# Fitting a minibinder to a HutD family protein

How can a small helical protein grip a surface that mixes greasy side chains, positive charges and loop backbone in need of hydrogen-bond partners? This site on a HutD family protein from Rhodococcus presents all three. Every structure and outcome here comes from computational prediction and evaluation of the interface, not from measurement.

Target sequence: MTTGREARIVRRSDRRTIPWANGAGTTAEIAAGAASRWRFSVATLEASSTFSPFPDIDRIFTVIGDHPVSLDFGGVHTLIPRLSPTAFAGERSPDCVAEGPTEAFNVMVHRSTTAASVDIVDIGAAQDVTADGRLAVLVLVLGGRLTTDLGPVDPGDCLLVERGSVRLSGQASVVVAKILART

Starting binder, 63 residues: MEREYTREEAIRRAEEKLKDSPNPEKLKKKITEQIRRNVPEDGVISEEEFDELMRSFMFEHFN

In silico complex, binder last:
Amino acid sequence: MTTGREARIVRRSDRRTIPWANGAGTTAEIAAGAASRWRFSVATLEASSTFSPFPDIDRIFTVIGDHPVSLDFGGVHTLIPRLSPTAFAGERSPDCVAEGPTEAFNVMVHRSTTAASVDIVDIGAAQDVTADGRLAVLVLVLGGRLTTDLGPVDPGDCLLVERGSVRLSGQASVVVAKILART
Amino acid sequence: MEREYTREEAIRRAEEKLKDSPNPEKLKKKITEQIRRNVPEDGVISEEEFDELMRSFMFEHFN
């Protein structure tokens, strides 16, 4: 396919769902990097629960499903609206109260080696998705549809670019997540 | 300078890490099997490799 390009579509239908140890939801991994230094995933939140601590990890948590959640960090209650990327240290274990069943996009990175950003973007013009020295760039389609030379990217599907570039076109609301090595 | 753990030390460290989890016996069995696949009976795992293995396990089973 691509001698100098590392890019693929991760389809919603191809992801395996794993239940959490506490039984309050599931996670479907989208992709992970070398030495598990970064991970993209989608969680289904089925009941209120306490988040697990992840030592040495920074998290960015983004509600992408139908209902917001509240996170309680040691008595400080924070409403997390839909499509509002929220960063916090993985060592923190907030209580999570879901207003109803919902989904969340999660980015986890090993703090000492890796950083991440998450943005919500509307795409309406042809453009390139380029790794450009980053470890990964992920485009998760929330609504609409994108077209690439690798195939369509429908709602719930992801375009992952780890090296090189992919040209995309179409109209979609998307999550864009980027993974950078720390220098 | 980097610590190394025998298979048995790695298993004990993993079990200690999981003792307060919601399903400790099931998770201990799973991590023990994974360590045995990755560390020969008379072999060692470096602390960095152990941390990588645990990170991957935590990503898979926890929220």
């Amino acid at each position: 396919m691509t001698t100098g390009r590392e890019a693929r579509i991760v389809r919603r239908s191809d992801r395996r769902t794993i239940p959490w140890a506490n039984g309050a939801g599931t996670t479907a991994e989208i992709a992970a990097g070398a030495a598990s230094r970064w991970r993209f995933s989608v969680a289904t939140l089925e009941a209120s629960s306490t988040f697990s601590p992840f030592p040495d990890i920074d998290r960015i948590f983004t509600v992408i499903g139908d209902h917001p959640v509240s996170l309680d960090f040691g008595g400080v209650h924070t409403l997390i609206p839909r499509l509002s990327p929220t960063a916090f240290a993985g060592e923190r274990s907030p209580d999570c109260v879901a207003e109803g069943p919902t989904e969340a996009f999660n980015v986890m990175v090993h703090r000492s080696t890796t950083a991440a950003s998450v943005d919500i973007v509307d795409i309406g013009a042809a453009q390139d998705v380029t790794a450009d020295g980053r470890l990964a760039v992920l485009v998760l389609v929330l609504g609409g549809r994108l077209t690439t030379d690798l195939g369509p990217v429908d709602p719930g599907d992801c375009l992952l670019v780890e090296r090189g570039s992919v040209r995309l076109s179409g109209q979609a609301s998307v999550v864009v997540a980027k993974i950078l090595a720390r220098t | 300078m980097e610590r190394e753990y025998t298979r048995e030390e790695a298993i004990r460290r993993a079990e200690e890490k999981l003792k307060d989890s919601p399903n400790p016996e099931k998770l201990k069995k799973k991590i023990t099997e994974q360590i045995r696949r990755n560390v020969p009976e008379d072999g060692v795992i470096s602390e960095e490799e152990f941390d990588e293995l645990m990170r991957s396990f935590m990503f898979e089973h926890f929220n």

The binder meets the target through its third helix, the tail residues Phe62 and Asn63, Pro22 in a loop, and Leu27 in the second helix. Each round mutates the parent, the best design so far. Target residues are always identified as such; all others belong to the binder.

## The third helix

### Round 1

Problem: What does p.Arg55Gly do in the third helix?

Solution: The modelled interaction gets much weaker. Arg55 hydrogen-bonds to the backbone of target Ala35 and Ser36 and lies against target Ser36, Ile57 and His110. With glycine, the binder cannot be placed reliably. Losing those contacts probably matters, and glycine may also loosen the helix.

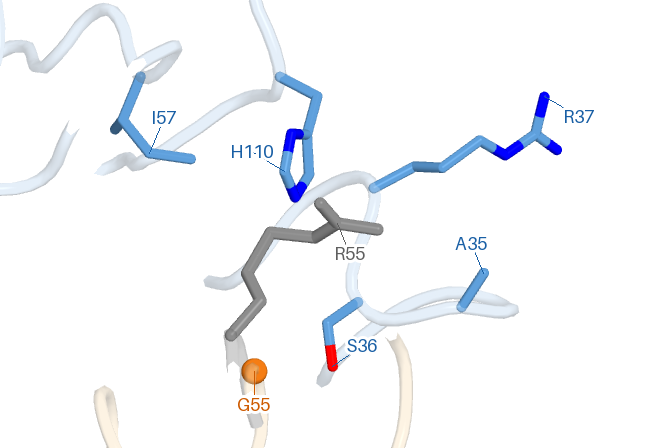
The p.Arg55Gly site, with the old side chain in gray, the new residue in orange, and target Ala35, Ser36, Arg37, Ile57 and His110 in blue. Each close-up shows one of several predicted models, with close polar atoms joined by dashes; the discussion ignores those that don't recur across predictions.

### Round 2

Problem: How does p.Phe59Tyr + p.Glu60Lys fare, farther along the helix?

Solution: The pair is predicted to boost binding and is carried forward. Tyr59 keeps phenylalanine's contacts with target Ser36, Arg39, Phe54, Ile57 and Met108, and adds a hydrogen bond to the target Ser36 backbone. Lys60 touches target Ile18, as glutamate does, but brings a positive charge near target Arg16. The new bond is a plausible benefit, although neither mutation is tested alone.

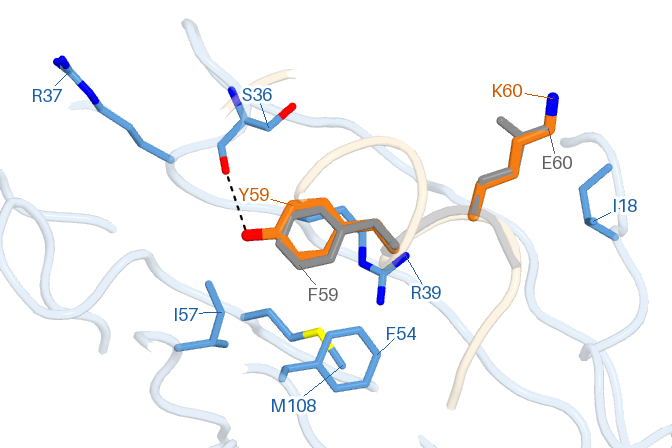
Mutations p.Phe59Tyr + p.Glu60Lys with target Ile18, Ser36, Arg39, Phe54, Ile57 and Met108.

### Round 3

Problem: What follows from p.His61Tyr at the helix's end?

Solution: The modelled interface improves, and Tyr61 joins the parent. The backbone-to-backbone hydrogen bond with target Ala21 persists, while the larger ring reaches target Ile18, probably covering more nonpolar surface.

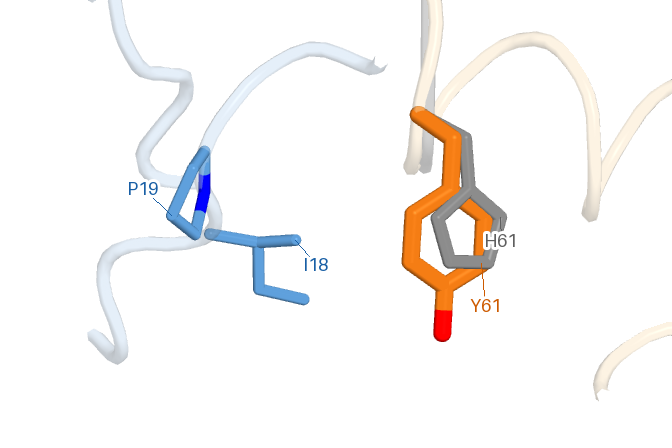
Mutation p.His61Tyr beside target Ile18 and Pro19.

## The tail and the contacts around target Ala21

### Round 4

Problem: What happens with p.Pro22Asn + p.Glu52Asp?

Solution: Predicted binding drops sharply. Pro22 rests against target Ala21 and Asn22, whereas its replacement only grazes the alanine. In the third helix, the shorter Asp52 largely gives up glutamate's packing against target Ala35. The tail also loses contact with target Phe54 and a hydrogen bond to target Ser52. Either mutation could be responsible.

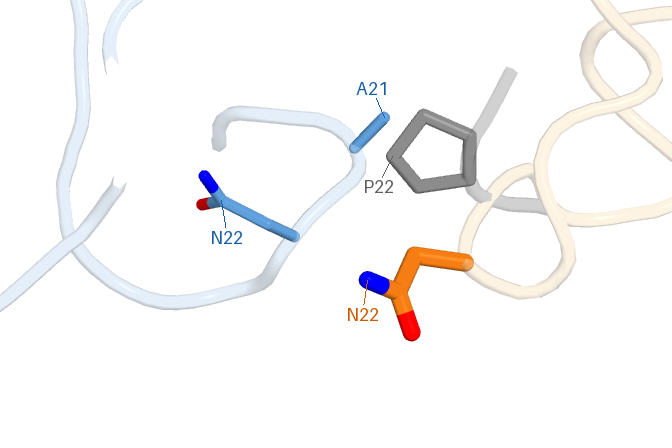
Binder mutation p.Pro22Asn facing target Ala21 and Asn22.

### Round 5

Problem: How does the tail respond to the added hydroxyl of p.Phe62Tyr?

Solution: The modelled interaction gets weaker. Both rings lie against target Ser52 and Phe54. Elsewhere, Pro22 leaves target Ala21, while Met58 and Asn63 gain contacts. The hydroxyl finds no hydrogen-bond partner on the target, but these mixed changes offer no clear cause.

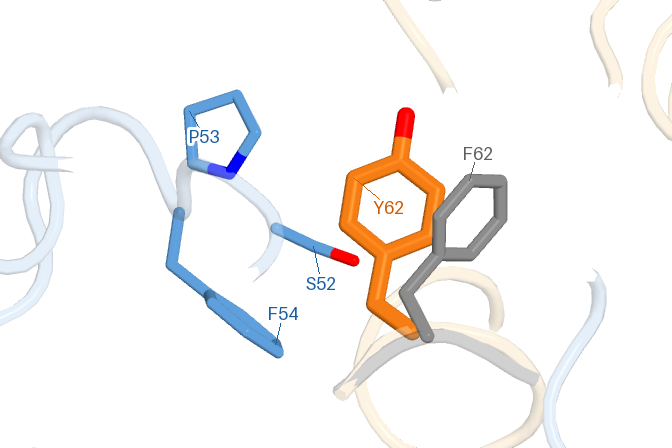
Mutation p.Phe62Tyr with target Ser52, Pro53 and Phe54.

### Round 6

Problem: What is the effect of p.Leu27Glu + p.Ser56Gly?

Solution: The modelled interface deteriorates severely, and no dependable bound arrangement emerges. In the parent, Leu27 leans on target Ala21 and Ser56 just brushes target Ser36. A charge at a nonpolar contact and a glycine within the third helix are both plausible liabilities.

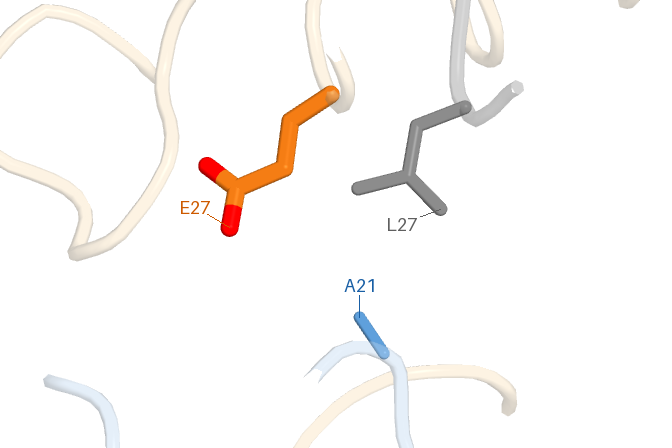
Mutation p.Leu27Glu near target Ala21.

### Round 7

Problem: What does p.Asn63Trp do at the binder's C-terminus?

Solution: It is predicted to diminish binding greatly. Asn63 sits against target Trp20 and hydrogen-bonds, through side chain or backbone, with target Asn22, Ser49, Thr50, Ser52 and Arg59. Tryptophan reaches target Leu45, Phe51, Phe61 and Cys96 but forfeits the bonds to target Asn22 and Ser52, and Phe62 slips off target Phe54. Extra nonpolar contact apparently cannot replace the polar network.

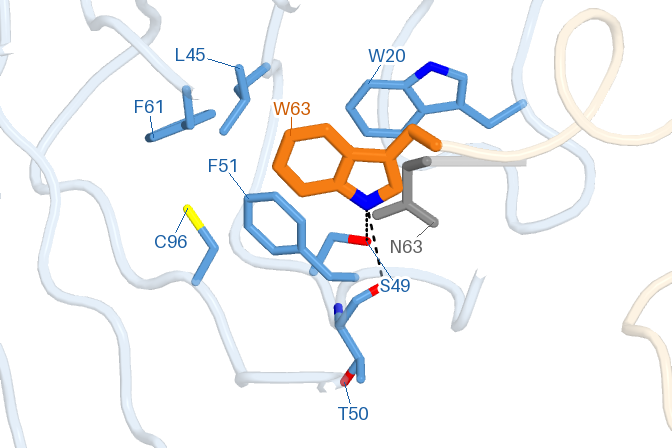
Mutation p.Asn63Trp among target Trp20, Leu45, Ser49, Thr50, Phe51, Phe61 and Cys96.

## Charged and aromatic positions in the third helix and tail

### Round 8

Problem: How does p.Arg55Ala + p.Tyr59Phe compare with the parent?

Solution: Its modelled interaction is far weaker. Ala55 keeps none of arginine's steady contacts, Phe59 lacks the hydrogen bonds to target Ser36 and Arg39, and Met58 and Phe62 both leave target Phe54. Round 1 makes the missing arginine a likely contributor, though the two effects are not separated.

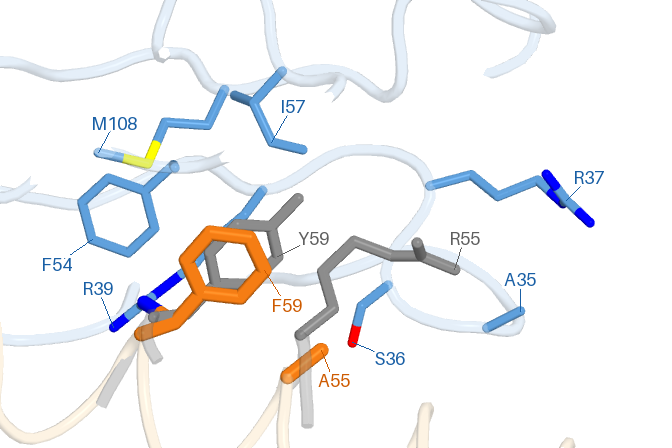
Mutations p.Arg55Ala + p.Tyr59Phe with target Ala35, Ser36, Arg39, Phe54, Ile57 and Met108.

### Round 9

Problem: What comes of reversing a charge with p.Glu52Lys?

Solution: Predicted binding falls steeply. Both side chains touch target Ala35, so the contacts do not explain the result. Lysine may be electrostatically unwelcome beside the target loop that carries Arg37.

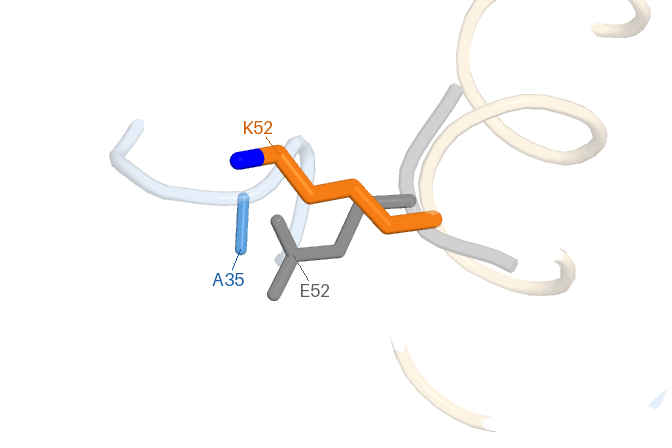
Mutation p.Glu52Lys next to target Ala35.

### Round 10

Problem: One helical turn earlier, what does p.Glu48Tyr change?

Solution: The modelled interface deteriorates. Glu48 makes only glancing contact with target Arg37, whereas tyrosine hydrogen-bonds to it. Glutamate forms a salt bridge there in the starting design, so its charge attraction may be worth more than the neutral bond.

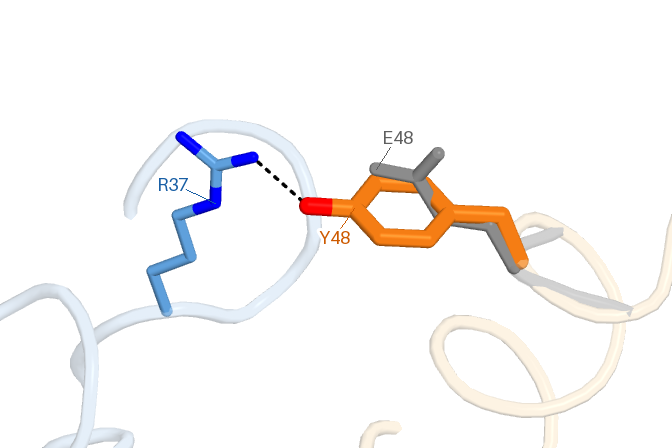
Mutation p.Glu48Tyr opposite target Arg37.

### Round 11

Problem: What results from p.Lys60Arg + p.Phe62Met?

Solution: Predicted binding stays about level, and the parent is retained. Arg60 keeps the contact with target Ile18, though its charge lies near target Arg16. Methionine takes over the ring's contacts with target Ser52 and Phe54, while Pro22 leaves target Ala21. Both replacements seem to preserve enough of the original chemistry.

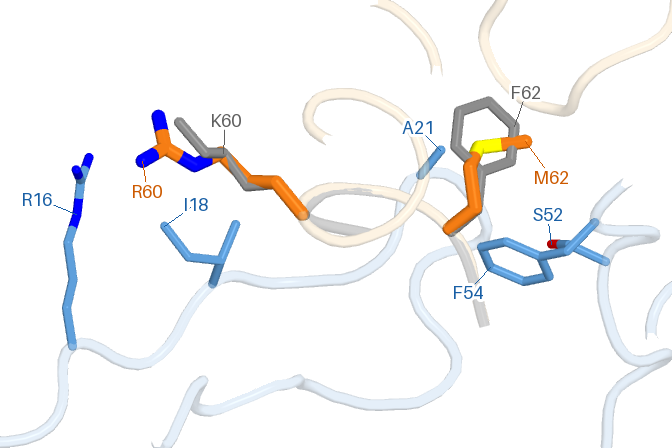
Mutations p.Lys60Arg + p.Phe62Met with target Arg16, Ile18, Ala21, Ser52 and Phe54.

### Round 12

Problem: How does p.Glu48Phe + p.Lys60Arg turn out?

Solution: The modelled interaction becomes much weaker. The contacts reveal little: position 48 still skims target Arg37, and position 60 still meets target Ile18. Taken with rounds 10 and 11, this suggests that losing the negative charge at position 48 is the likelier cause.

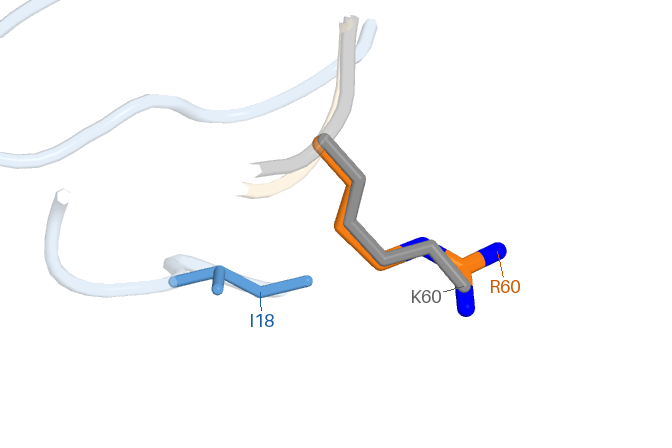
Mutation p.Lys60Arg alongside target Ile18.

### Round 13

Problem: What does p.Glu52Lys + p.Tyr59Arg do?

Solution: The pair greatly diminishes predicted binding. The parent's contacts, Glu52 with target Ala35 and Tyr59 with the pocket around target Phe54, Ile57 and Met108, give way to an uncertain placement of the binder. Lys52 is already damaging alone, and arginine in a largely nonpolar pocket may add to the cost.

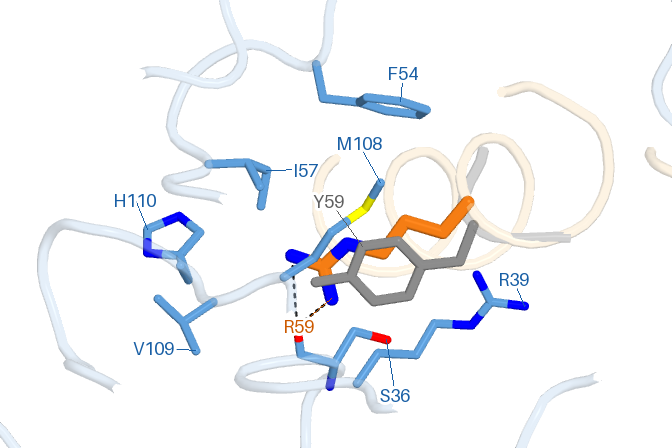
Mutation p.Tyr59Arg with target Ser36, Arg39, Phe54, Ile57, Met108 and His110.

## The first two helices and the aromatic contacts

### Round 14

Problem: What happens when p.Leu27Ile moves a side-chain branch in the second helix?

Solution: The modelled interaction gets stronger, so Ile27 enters the parent. Like leucine, it rests on target Ala21, and Phe62 now touches that alanine too. The altered shape may let these nonpolar groups fit together more closely.

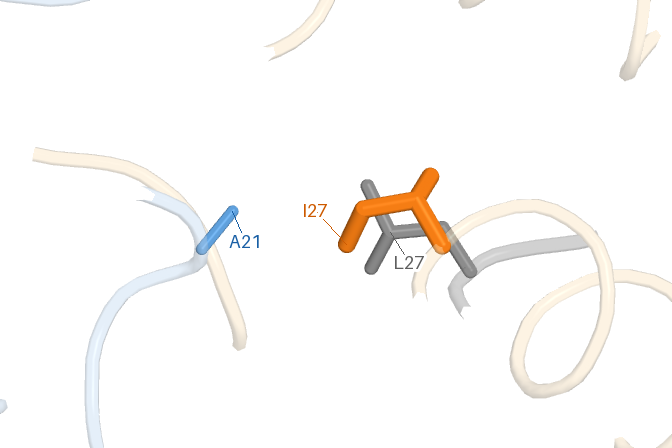
Mutation p.Leu27Ile beside target Ala21.

### Round 15

Problem: How does the larger ring of p.Tyr59Trp fare?

Solution: Predicted binding is essentially unchanged, and Tyr59 stays. Tryptophan keeps the pocket contacts and adds target Trp38, but loses tyrosine's hydrogen bond to target Ser36. The Glu52 backbone gains a bond to that serine, so gains and losses may cancel.

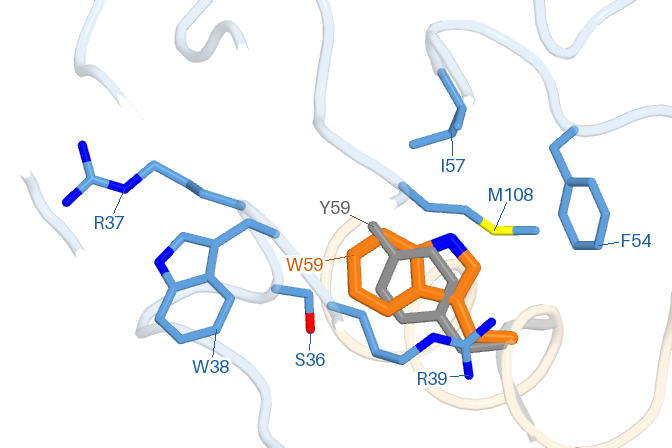
Mutation p.Tyr59Trp among target Ser36, Trp38, Arg39, Phe54, Ile57 and Met108.

### Round 16

Problem: With Ile27 in place, what does p.Phe62Tyr do?

Solution: It is again predicted to diminish binding. Tyrosine keeps the contacts with target Ser52 and Phe54 but loses target Ala21. The same outcome in two parents suggests that a ring hydroxyl suits this spot poorly.

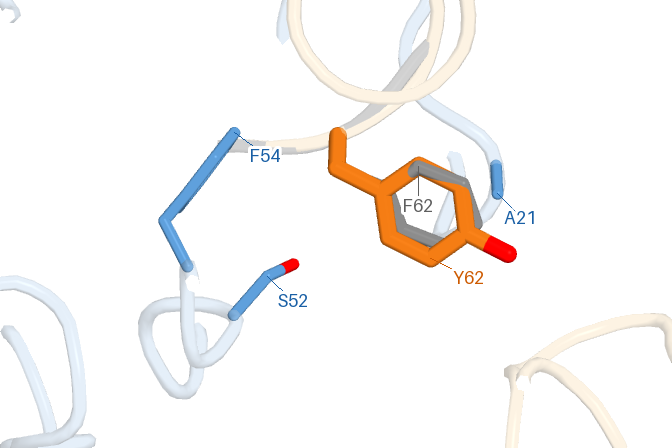
Mutation p.Phe62Tyr with target Ala21, Ser52 and Phe54.

### Round 17

Problem: What follows from p.Glu15Arg in the first helix?

Solution: The modelled interaction holds steady, and the parent stands. Neither residue makes lasting contact with the target, which probably explains why this charge reversal is tolerated.

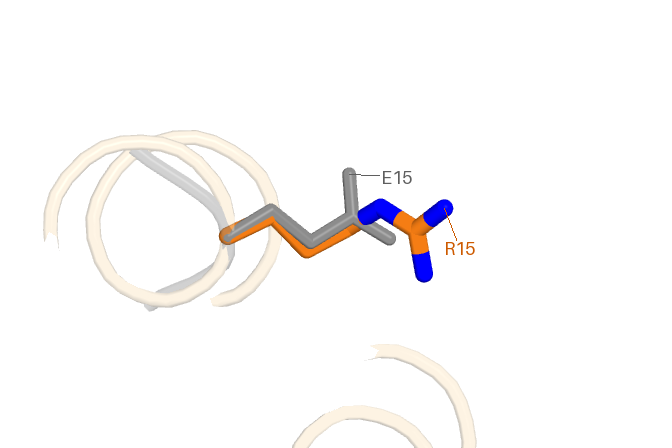
Mutation p.Glu15Arg, with no target residue near enough to draw.

### Round 18

Problem: What is the outcome of p.Glu52Ala + p.Phe62Arg?

Solution: The modelled interface deteriorates badly. Ala52 still touches target Ala35, while Arg62 loses target Ala21 and gains a hydrogen bond to the target Pro53 backbone. Ile27 also leaves target Ala21, Lys60 and Tyr61 leave target Ile18, and Arg55 sits near the like charge of target Arg37. Poorer packing and charge balance may both contribute, and neither mutation can be singled out.

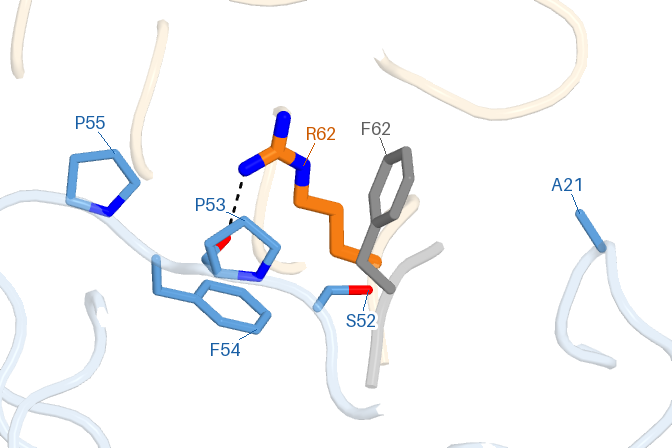
Mutation p.Phe62Arg with target Ala21, Ser52, Pro53, Phe54 and Pro55.

## The whole interface

The best design comes from round 14 and carries p.Leu27Ile + p.Phe59Tyr + p.Glu60Lys + p.His61Tyr. Its interface is confidently modelled, and its predicted binding is far stronger than that of the starting design.

Final sequence: MEREYTREEAIRRAEEKLKDSPNPEKIKKKITEQIRRNVPEDGVISEEEFDELMRSFMYKYFN

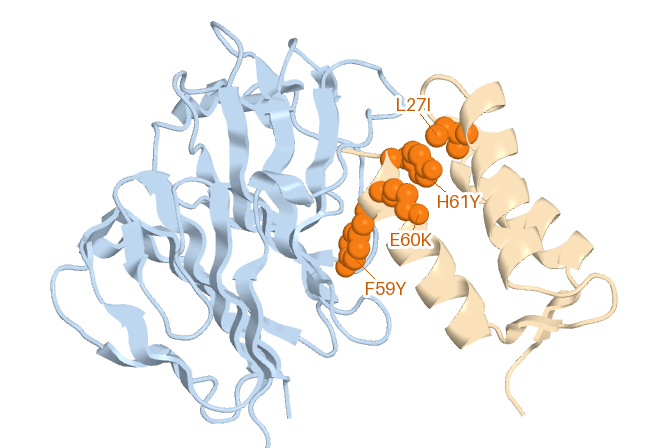
The final complex, with the target in pale blue, the binder in pale orange, and side chains that differ from the start as orange spheres.

The predictions favor two polar anchors: arginine at position 55, bonded to the backbone of target Ala35 and Ser36, and asparagine at position 63, bonded around target Ser52. Between them, position 59 suits an aromatic ring against target Phe54, Ile57 and Met108, with tyrosine and tryptophan about equal.

Around these, the models prefer close nonpolar packing: Ile27 on target Ala21, Tyr61 on target Ile18, and Phe62 across target Ala21, Ser52 and Phe54. Methionine at 62 is tolerated alongside Arg60. Pro22 and Lys60 are retained, though their positions are tested only in paired mutations.

The predictions also favor keeping glutamate at positions 48 and 52, near the target loop bearing Arg37. They argue against removing those charges, trimming Arg55, placing tyrosine at 62 or crowding position 63 with tryptophan. Charged residues at 27, 59 and 62 also look risky, although that evidence comes only from pairs.